# Fitting a minibinder to a GyrI-like protein from Nocardia carnea

This site on a GyrI-like domain-containing protein from Nocardia carnea poses a mixed chemical problem: aromatic and aliphatic side chains lie among charged ones, mostly acidic. A binder has to cover greasy surface without stranding those charges away from water.

Target sequence: MVTEPAARSPEPHLLDVAEENLAVVHGRVSPDEIRTFFDTSFGRLAAVLDTQGANITGPALALYGTVDEQSMEITVGFPVGRRIRPEGEVEAGVLPAGRTARLLHHGSFDGLDQSWNRLHSWITDRGLAPAGTRWEVYVTEPNPHMDPAGLRTELNWSIAPH

Starting minibinder: SELEEAIRVLRLAEQGDYESALSALERLAKRISNESIKRLARRILRLLRRIIRSRNDRGDYYIEAFEYRMLNEFLEKFVERIRREVERRRR

Predicted structure:
Amino acid sequence: MVTEPAARSPEPHLLDVAEENLAVVHGRVSPDEIRTFFDTSFGRLAAVLDTQGANITGPALALYGTVDEQSMEITVGFPVGRRIRPEGEVEAGVLPAGRTARLLHHGSFDGLDQSWNRLHSWITDRGLAPAGTRWEVYVTEPNPHMDPAGLRTELNWSIAPH
Amino acid sequence: SELEEAIRVLRLAEQGDYESALSALERLAKRISNESIKRLARRILRLLRRIIRSRNDRGDYYIEAFEYRMLNEFLEKFVERIRREVERRRR
């Protein structure tokens, strides 16, 4: 019986997801480069997808890779209906198939770390092992005039096989 | 201790209290003797100042999730580095 509107982020859940094609841009990004990387990467994605006539099938997403004391690997992109042809910095990628733990984050981006920590605890409390792949899907398109409480970000973490 | 202070900086940033995190890290960084740890602290200070300016300037709240994520990752590495330095000194 689900009768309460969710003013807070709902509980995490498990699901099985299919492998999904991506069009992505990879970067190793220092703090000073973050805005430029984001802006130029989405511009390049838009141009290549338009040229190839590739269908975007869902919202923008990001994956985080390794971090050192100077920079972080960041991958941004879109799910697409078919494998794209690599072009310049735009590459084909995939989201992994398999069991995935998912949490829909409600609110501003500065709360994402708390939601990731909650998802991690939820996974380990159930005796599950998180795998190496996790990603954010930006369900809402933020703008400067919206209430940040209306932002929705889907957090996904692959679960290792039994 | 230096480790407790580093952990407090991380906690303040996790709570969104970036100005307190900045002030605490500025004070802690002055006491760090290891140059590579001090360089990491300076990178974190620059990122904190950028985040604070974005929140206070023009009402720009388009700080990307990446800036927040990167701050957290760098602070966790900073805490780890301080822990290892404190451990080294106790030997």
């Amino acid at each position: 019986m689900v009768t309460e509107p969710a003013a807070r982020s709902p509980e995490p859940h498990l699901l099985d997801v299919a492998e999904e094609n991506l069009a992505v841009v990879h970067g190793r990004v220092s703090p000073d480069e973050i805005r430029t990387f984001f802006d130029t990467s989405f511009g390049r994605l838009a141009a290549v997808l338009d040229t190839q006539g590739a269908n975007i099938t869902g919202p923008a997403l990001a994956l985080y890779g390794t971090v050192d004391e100077q920079s972080m690997e960041i991958t941004v992109g879109f799910p697409v209906g078919r494998r794209i042809r690599p072009e310049g910095e735009v590459e084909a990628g995939v989201l992994p198939a398999g069991r995935t733990a998912r949490l829909l984050h409600h609110g501003s981006f500065d709360g994402l770390d708390q939601s990731w920590n909650r998802l991690h605890s939820w996974i380990t409390d159930r005796g599950l092992a998180p795998a190496g792949t996790r990603w954010e899907v930006y369900v809402t398109e933020p703008n400067p005039h919206m209430d940040p409480a209306g932002l929705r970000t889907e957090l996904n973490w692959s679960i290792a096989p039994h | 201790s230096e480790l407790e202070e580093a952990i407090r900086v991380l906690r303040l940033a996790e709570q969104g209290d970036y100005e307190s995190a900045l002030s605490a890290l500025e004070r802690l960084a002055k006491r760090i003797s290891n140059e590579s740890i001090k360089r990491l602290a300076r990178r974190i200070l620059r990122l904190l100042r950028r985040i604070i300016r974005s929140r206070n300037d023009r009402g720009d709240y388009y700080i990307e999730a990446f800036e927040y994520r990167m701050l957290n990752e760098f602070l966790e590495k900073f805490v780890e580095r301080i822990r290892r330095e404190v451990e080294r000194r106790r030997r």

Nothing here is measured: structures and outcomes alike are computational predictions. Replacements always refer to the binder, whose starting design is the current lead until a variant beats it.

## p.Tyr62Phe + p.Glu64Asp + p.Phe74Trp

The modelled interface deteriorates sharply. All three positions are in helix 4, where Phe74 originally lies against target Pro31, Val67 and Glu69 to Ser71. A larger indole might not fit, but the variant has no reliable docking geometry to test that idea.

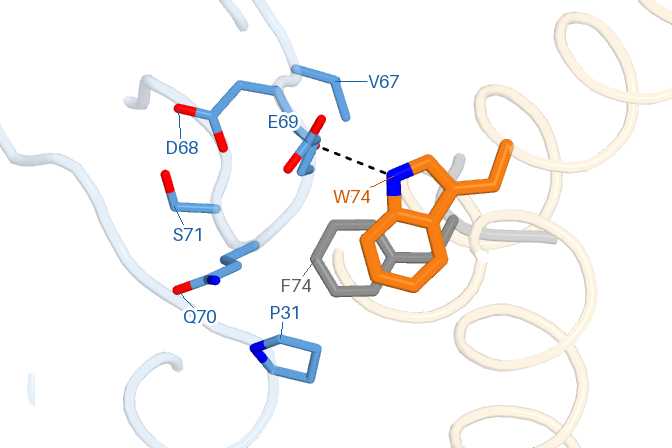
The p.Phe74Trp site near target Pro31, Val67 and Gln70, with the old side chain gray, the new one orange and target residues blue. Only one of the repeated predictions is pictured each time, with dashes for its possible hydrogen bonds; the discussion ignores those that don't recur across predictions.

## p.Tyr62Phe + p.Tyr68Arg

This variant scores above the start and becomes the current lead. Position 62 moves from target Pro142 to Phe38, Ala60 and Tyr138, a hydrophobic pocket that plausibly suits a ring without a hydroxyl. Arg68, also in helix 4, still touches target Phe109 and adds a salt bridge to Asp110. Either replacement could be responsible.

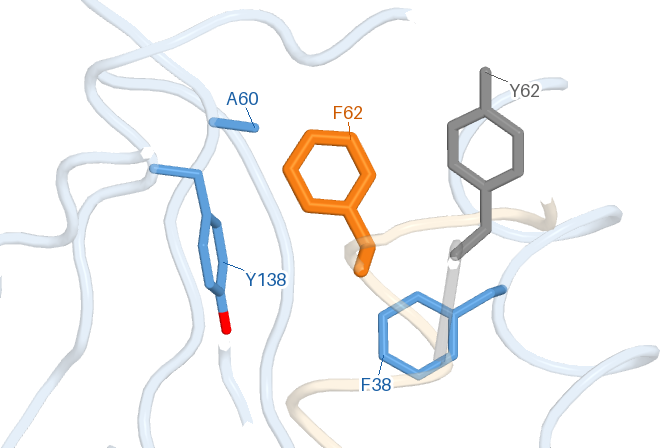
The p.Tyr62Phe site beside target Phe38, Ala60 and Tyr138, with the old binder overlaid on the new pose.

## p.Arg55Glu + p.Glu67Asp + p.Arg69Lys

The combination ranks worse than the current lead. Charge reversal at position 55 in helix 3 removes a salt bridge to target Asp110. In helix 4, Lys69 loses arginine's contacts with target Asp113 and Trp116, while either acid at 67 only grazes Ile34. The missing ion pairs are a likely cost.

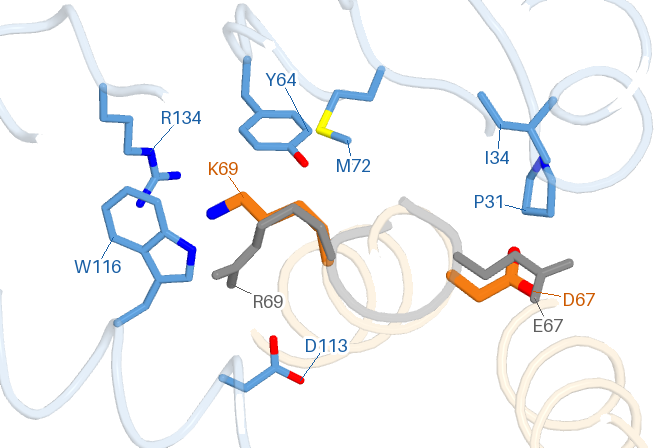
The p.Arg69Lys + p.Glu67Asp sites with target Ile34, Tyr64, Asp113 and Trp116.

## p.Arg58Asp + p.Phe66Tyr

The modelled interface deteriorates. Loop position 58 keeps touching target Pro144. In helix 4, Tyr66 stays among target Phe38, Tyr64 and Ile74 but trades Val29 and Ile34 for Ala62 and Val76. Burying a hydroxyl there may be unfavorable.

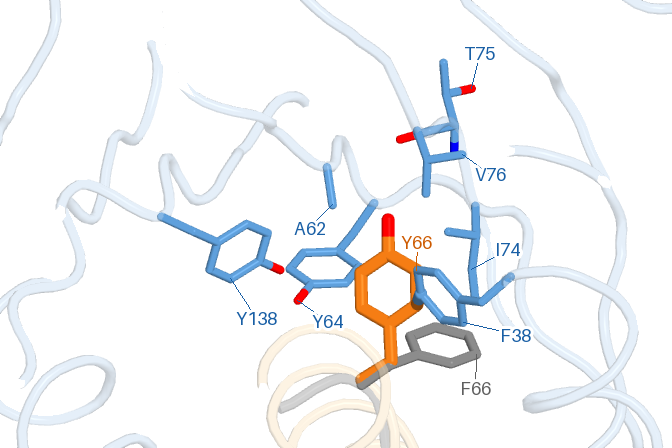
The p.Phe66Tyr site among target Phe38, Tyr64, Ile74 and Val76.

## p.Arg46Ala + p.Arg58Lys

The ranking is essentially unchanged, and the current lead stays. Position 46 in helix 3 has no persistent target contact before or after, and Lys58 rests on target Pro144 as arginine does.

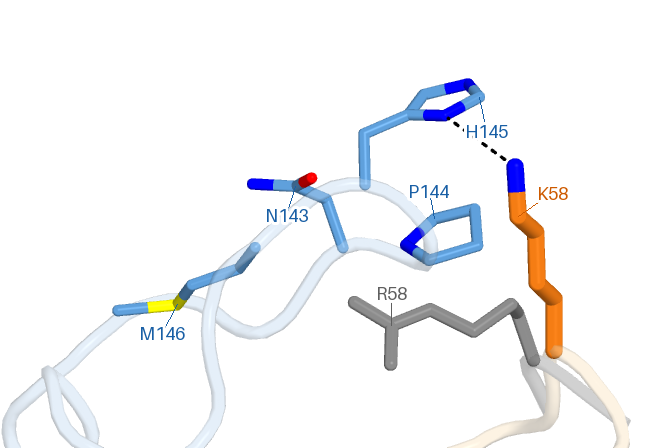
The p.Arg58Lys site next to target Pro144.

## p.Glu14Gln + p.Leu40Val + p.Met70Ala

This variant scores far below the current lead. Met70 in helix 4 spans target Ser30, Pro31, Ile34 and Met72; alanine reaches only Ile34, probably leaving a gap. Gln14 in helix 1 switches its hydrogen bond from target Asn117 to Asp113. In helix 3, Val40 retains target Glu69, but binder Arg43 loses its hold on that loop.

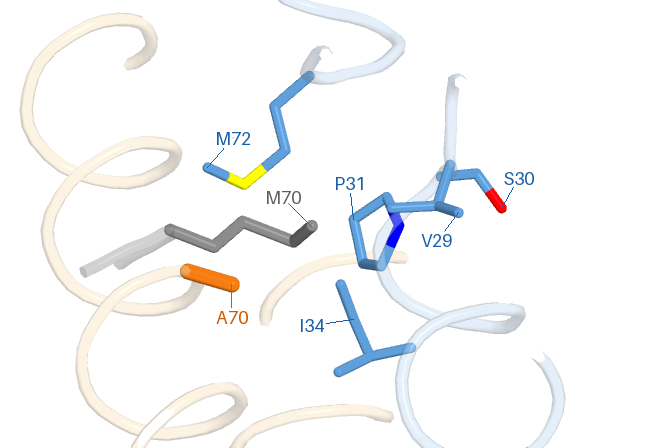
The p.Met70Ala site with target Ser30, Pro31, Ile34 and Met72.

## p.Phe62Met + p.Ile63Tyr

The modelled interface holds level, so neither replacement is kept. Met62 preserves the ring's contacts and adds target Phe42, while Tyr63 covers target Ile34, Arg35 and Phe38 as isoleucine does. Both helix 4 positions seem to accept different hydrophobic shapes.

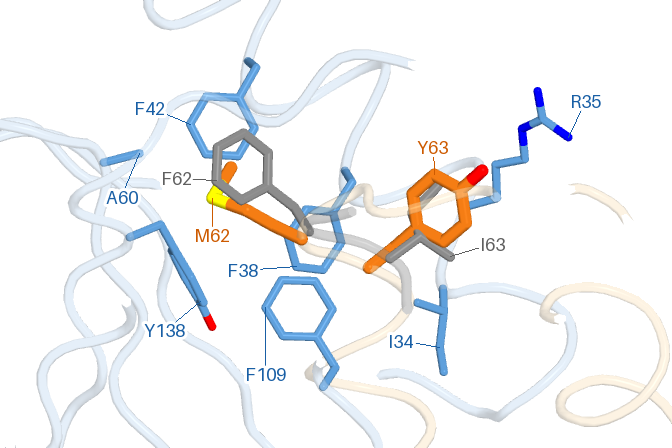
The p.Phe62Met + p.Ile63Tyr sites against target Ile34, Phe38, Phe42 and Tyr138.

## p.Arg43Tyr + p.Glu64Arg + p.Phe66Arg

The design ranks much worse. Arg66 finds polar partners in target Tyr64, Glu136 and Tyr138, but abandons Val29, Ile34 and Ile74. Arg64 pairs with target Asp110, while binder Arg55 loses that partner. Tyr43 moves its backbone hydrogen bond from target Glu69 to Gln70. The new polar contacts may not repay putting a charge into a greasy pocket.

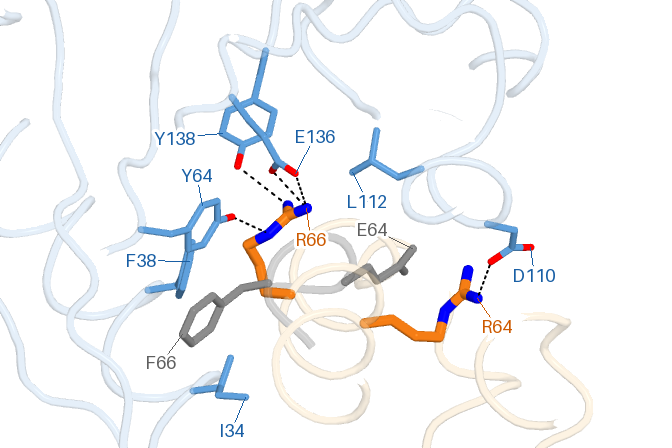
The p.Phe66Arg + p.Glu64Arg sites with target Phe38, Asp110, Glu136 and Tyr138.

## p.Gly16Ala + p.Ile63Leu + p.Glu64Tyr

The modelled interface improves, and all three replacements enter the current lead. Where Glu64 merely brushes target Phe109, tyrosine lies against it and hydrogen-bonds to Asp110, plausibly a better match for an aromatic and acidic pair. Ala16, in a loop, makes firmer contact with target Asp110, and Leu63 keeps isoleucine's partners. Their individual contributions are unresolved.

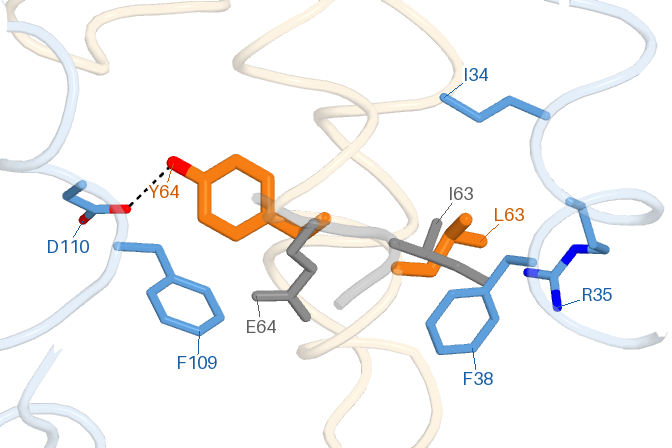
The p.Ile63Leu + p.Glu64Tyr sites beside target Ile34, Phe38, Phe109 and Asp110.

## p.Phe66Val + p.Arg68Phe

The variant falls far below the current lead. Phe66 reaches target Ile34, Phe38, Phe42, Ala62, Val76 and Tyr138; valine keeps only Ile34. Arg68, which now bridges target Asp113 and Glu136, gives way to a neutral ring against Phe109 and Asp110. Both the emptied pocket and the lost charge probably matter.

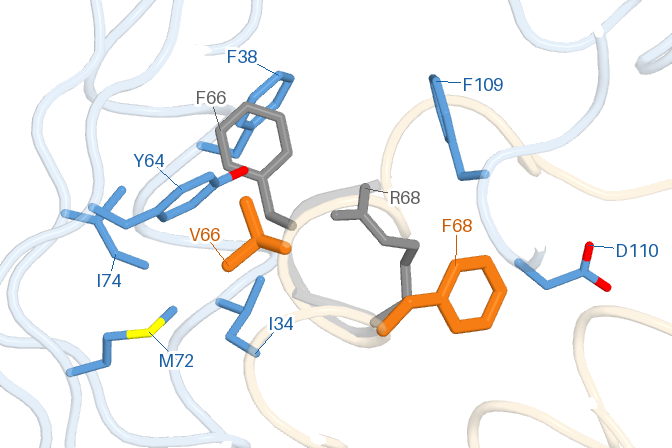
The p.Phe66Val + p.Arg68Phe sites with target Ile34, Phe38, Phe109 and Asp110.

## p.Arg58Phe + p.Met70Phe + p.Lys77Ile

The result is roughly a tie, leaving the current lead in place. Phe58 extends from target Pro144 to Met146 and Pro148. Phe70 trades target Ser30 and Pro31 for Ile74, and Ile77 in helix 4 adds target Asp68 to Val67. Broader contact brings no evident gain.

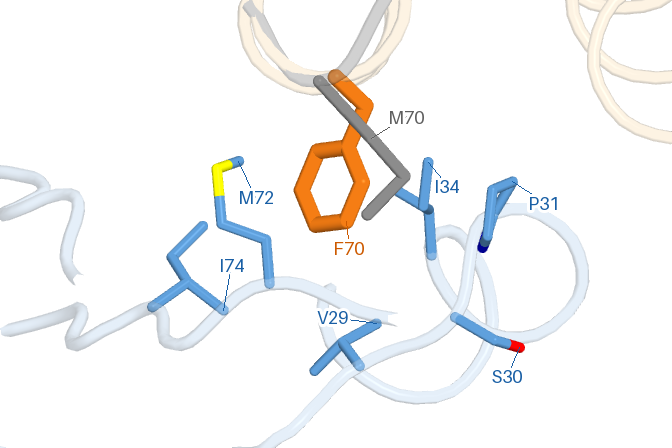
The p.Met70Phe site among target Val29, Ile34, Met72 and Ile74.

## p.Glu14Pro + p.Arg58Asn + p.Leu63Gly

This set ranks worse. Pro14 touches target Asp113 but loses the Asn117 hydrogen bond, Asn58 leaves target Pro144, and Gly63 gives up most packing on target Ile34, Arg35 and Phe38. Proline and glycine may also destabilize their helices.

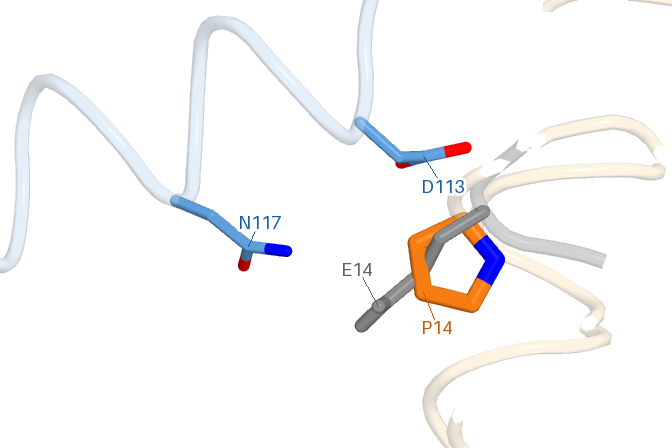
The p.Glu14Pro site near target Asp113 and Asn117.

## p.Glu14Asn + p.Asp60Gln + p.Ala65Trp

The modelled interface deteriorates markedly. Asn14 loses target Asn117, and neutralizing loop residue Asp60 removes a salt bridge to target Arg35. In helix 4, Ala65 nestles against target Phe109 and Tyr138; tryptophan swaps Tyr138 for Leu112 and Glu136. Its bulk may displace binder Tyr64, which loses target Phe109.

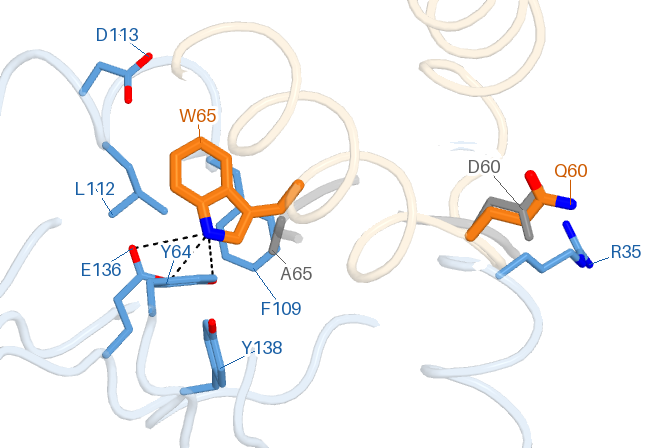
The p.Ala65Trp + p.Asp60Gln sites with target Arg35, Phe109, Glu136 and Tyr138.

## p.Arg43Gln + p.Phe74Ala

The pair scores well below the current lead. Gln43 preserves the hydrogen bond to the target Glu69 backbone but releases Pro31 and Gln70. Ala74 loses all of phenylalanine's packing on target Pro31, Val67, Gln70 and Ser71. Uncovering this shared patch is the likely penalty.

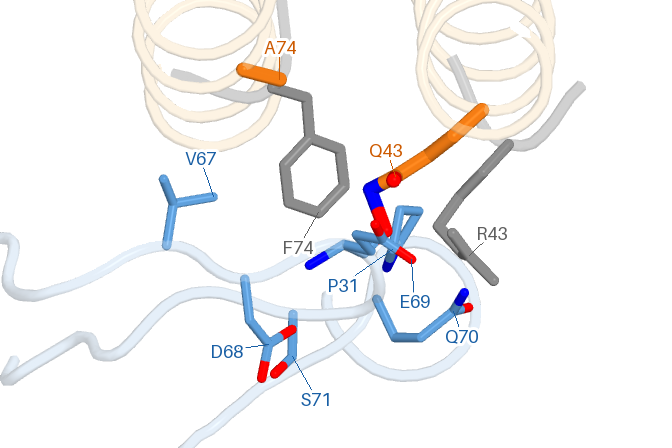
The p.Arg43Gln + p.Phe74Ala sites facing target Pro31 and Val67 to Ser71.

## p.Arg43Glu + p.Tyr61Trp

The variant ranks worse. Glu43 disengages from the target, perhaps repelled by the acidic loop. Tyr61 in helix 4 hydrogen-bonds to the target Phe109 backbone and packs against Phe109, Pro148 and Leu151; tryptophan loses that bond and touches only Pro142 and Pro148.

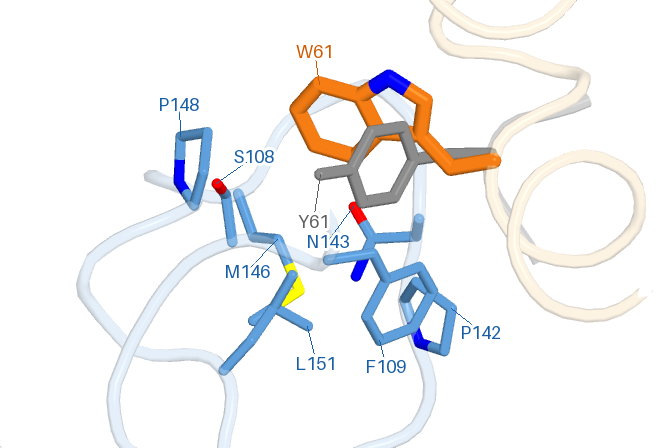
The p.Tyr61Trp site with target Phe109, Pro142, Pro148 and Leu151.

## p.Arg58Trp + p.Arg68Leu + p.Arg69Phe

The modelled interface deteriorates. Trp58 spreads along the target's Pro142 to Pro148 stretch, and Phe69 packs on target Tyr64, Met72, Trp116 and Arg134, removing a close pairing of positive charges. However, Leu68 reaches only target Phe109, and the salt bridges from 68 and 69 to Asp113 and from 68 to Glu136 vanish, which may outweigh the added packing.

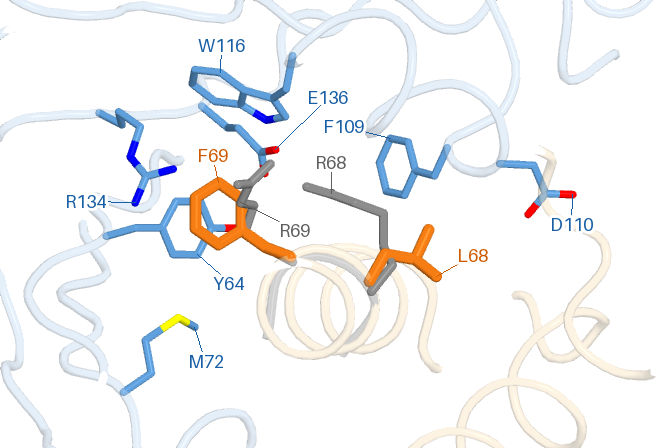
The p.Arg69Phe + p.Arg68Leu sites with target Tyr64, Phe109, Trp116 and Arg134.

## p.Glu14Asp + p.Glu67Ser

This variant scores below the current lead. Asp14 retains the hydrogen bond to target Asn117, while Ser67 makes less contact with target Ile34. Binder Tyr61 also loses its bond to the target backbone, but these modest changes do not clearly explain the result.

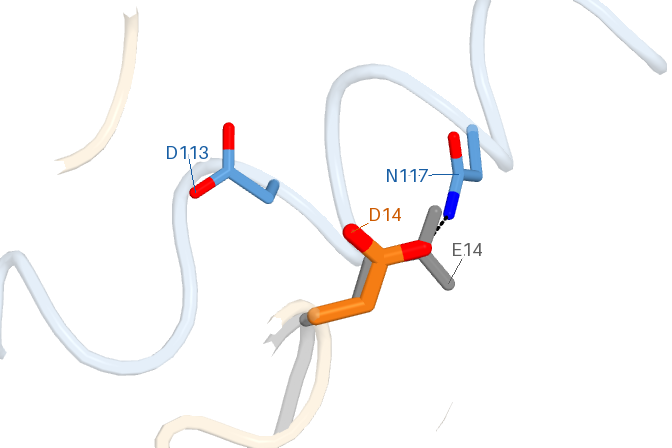
The p.Glu14Asp site beside target Asp113 and Asn117.

## What this target wants from a binder

The best design carries p.Gly16Ala + p.Tyr62Phe + p.Ile63Leu + p.Glu64Tyr + p.Tyr68Arg. It ranks far better than the start, with a confidently predicted interface.

Final sequence: SELEEAIRVLRLAEQADYESALSALERLAKRISNESIKRLARRILRLLRRIIRSRNDRGDYFLYAFERRMLNEFLEKFVERIRREVERRRR

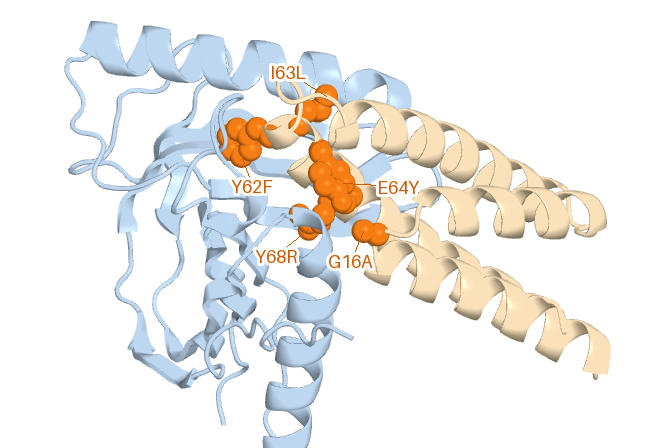
The final complex, with the target pale blue, the binder pale orange and side chains that differ from the start as orange spheres.

Because replacements come in groups, position-specific preferences are inferences. The predictions favor a hydrophobic face on binder helix 4: phenylalanine at 66 beside target Phe38, phenylalanine at 74 against target Pro31 and Val67, and substantial hydrophobic side chains at 62, 63 and 70, where shape is more negotiable. Around target Phe109, they favor tyrosines at binder 61 and 64, combining packing with hydrogen bonding, and a small residue at 65.

Around that core, they favor binder arginines at 55, 68 and 69 for target Asp110, Asp113 and Glu136, Arg43 for the target Glu69 backbone, Asp60 for target Arg35 and Glu14 for target Asn117. They disfavor shrinking the hydrophobic anchors, putting a hydroxyl or charge at binder 66, and trading salt bridges for extra bulk.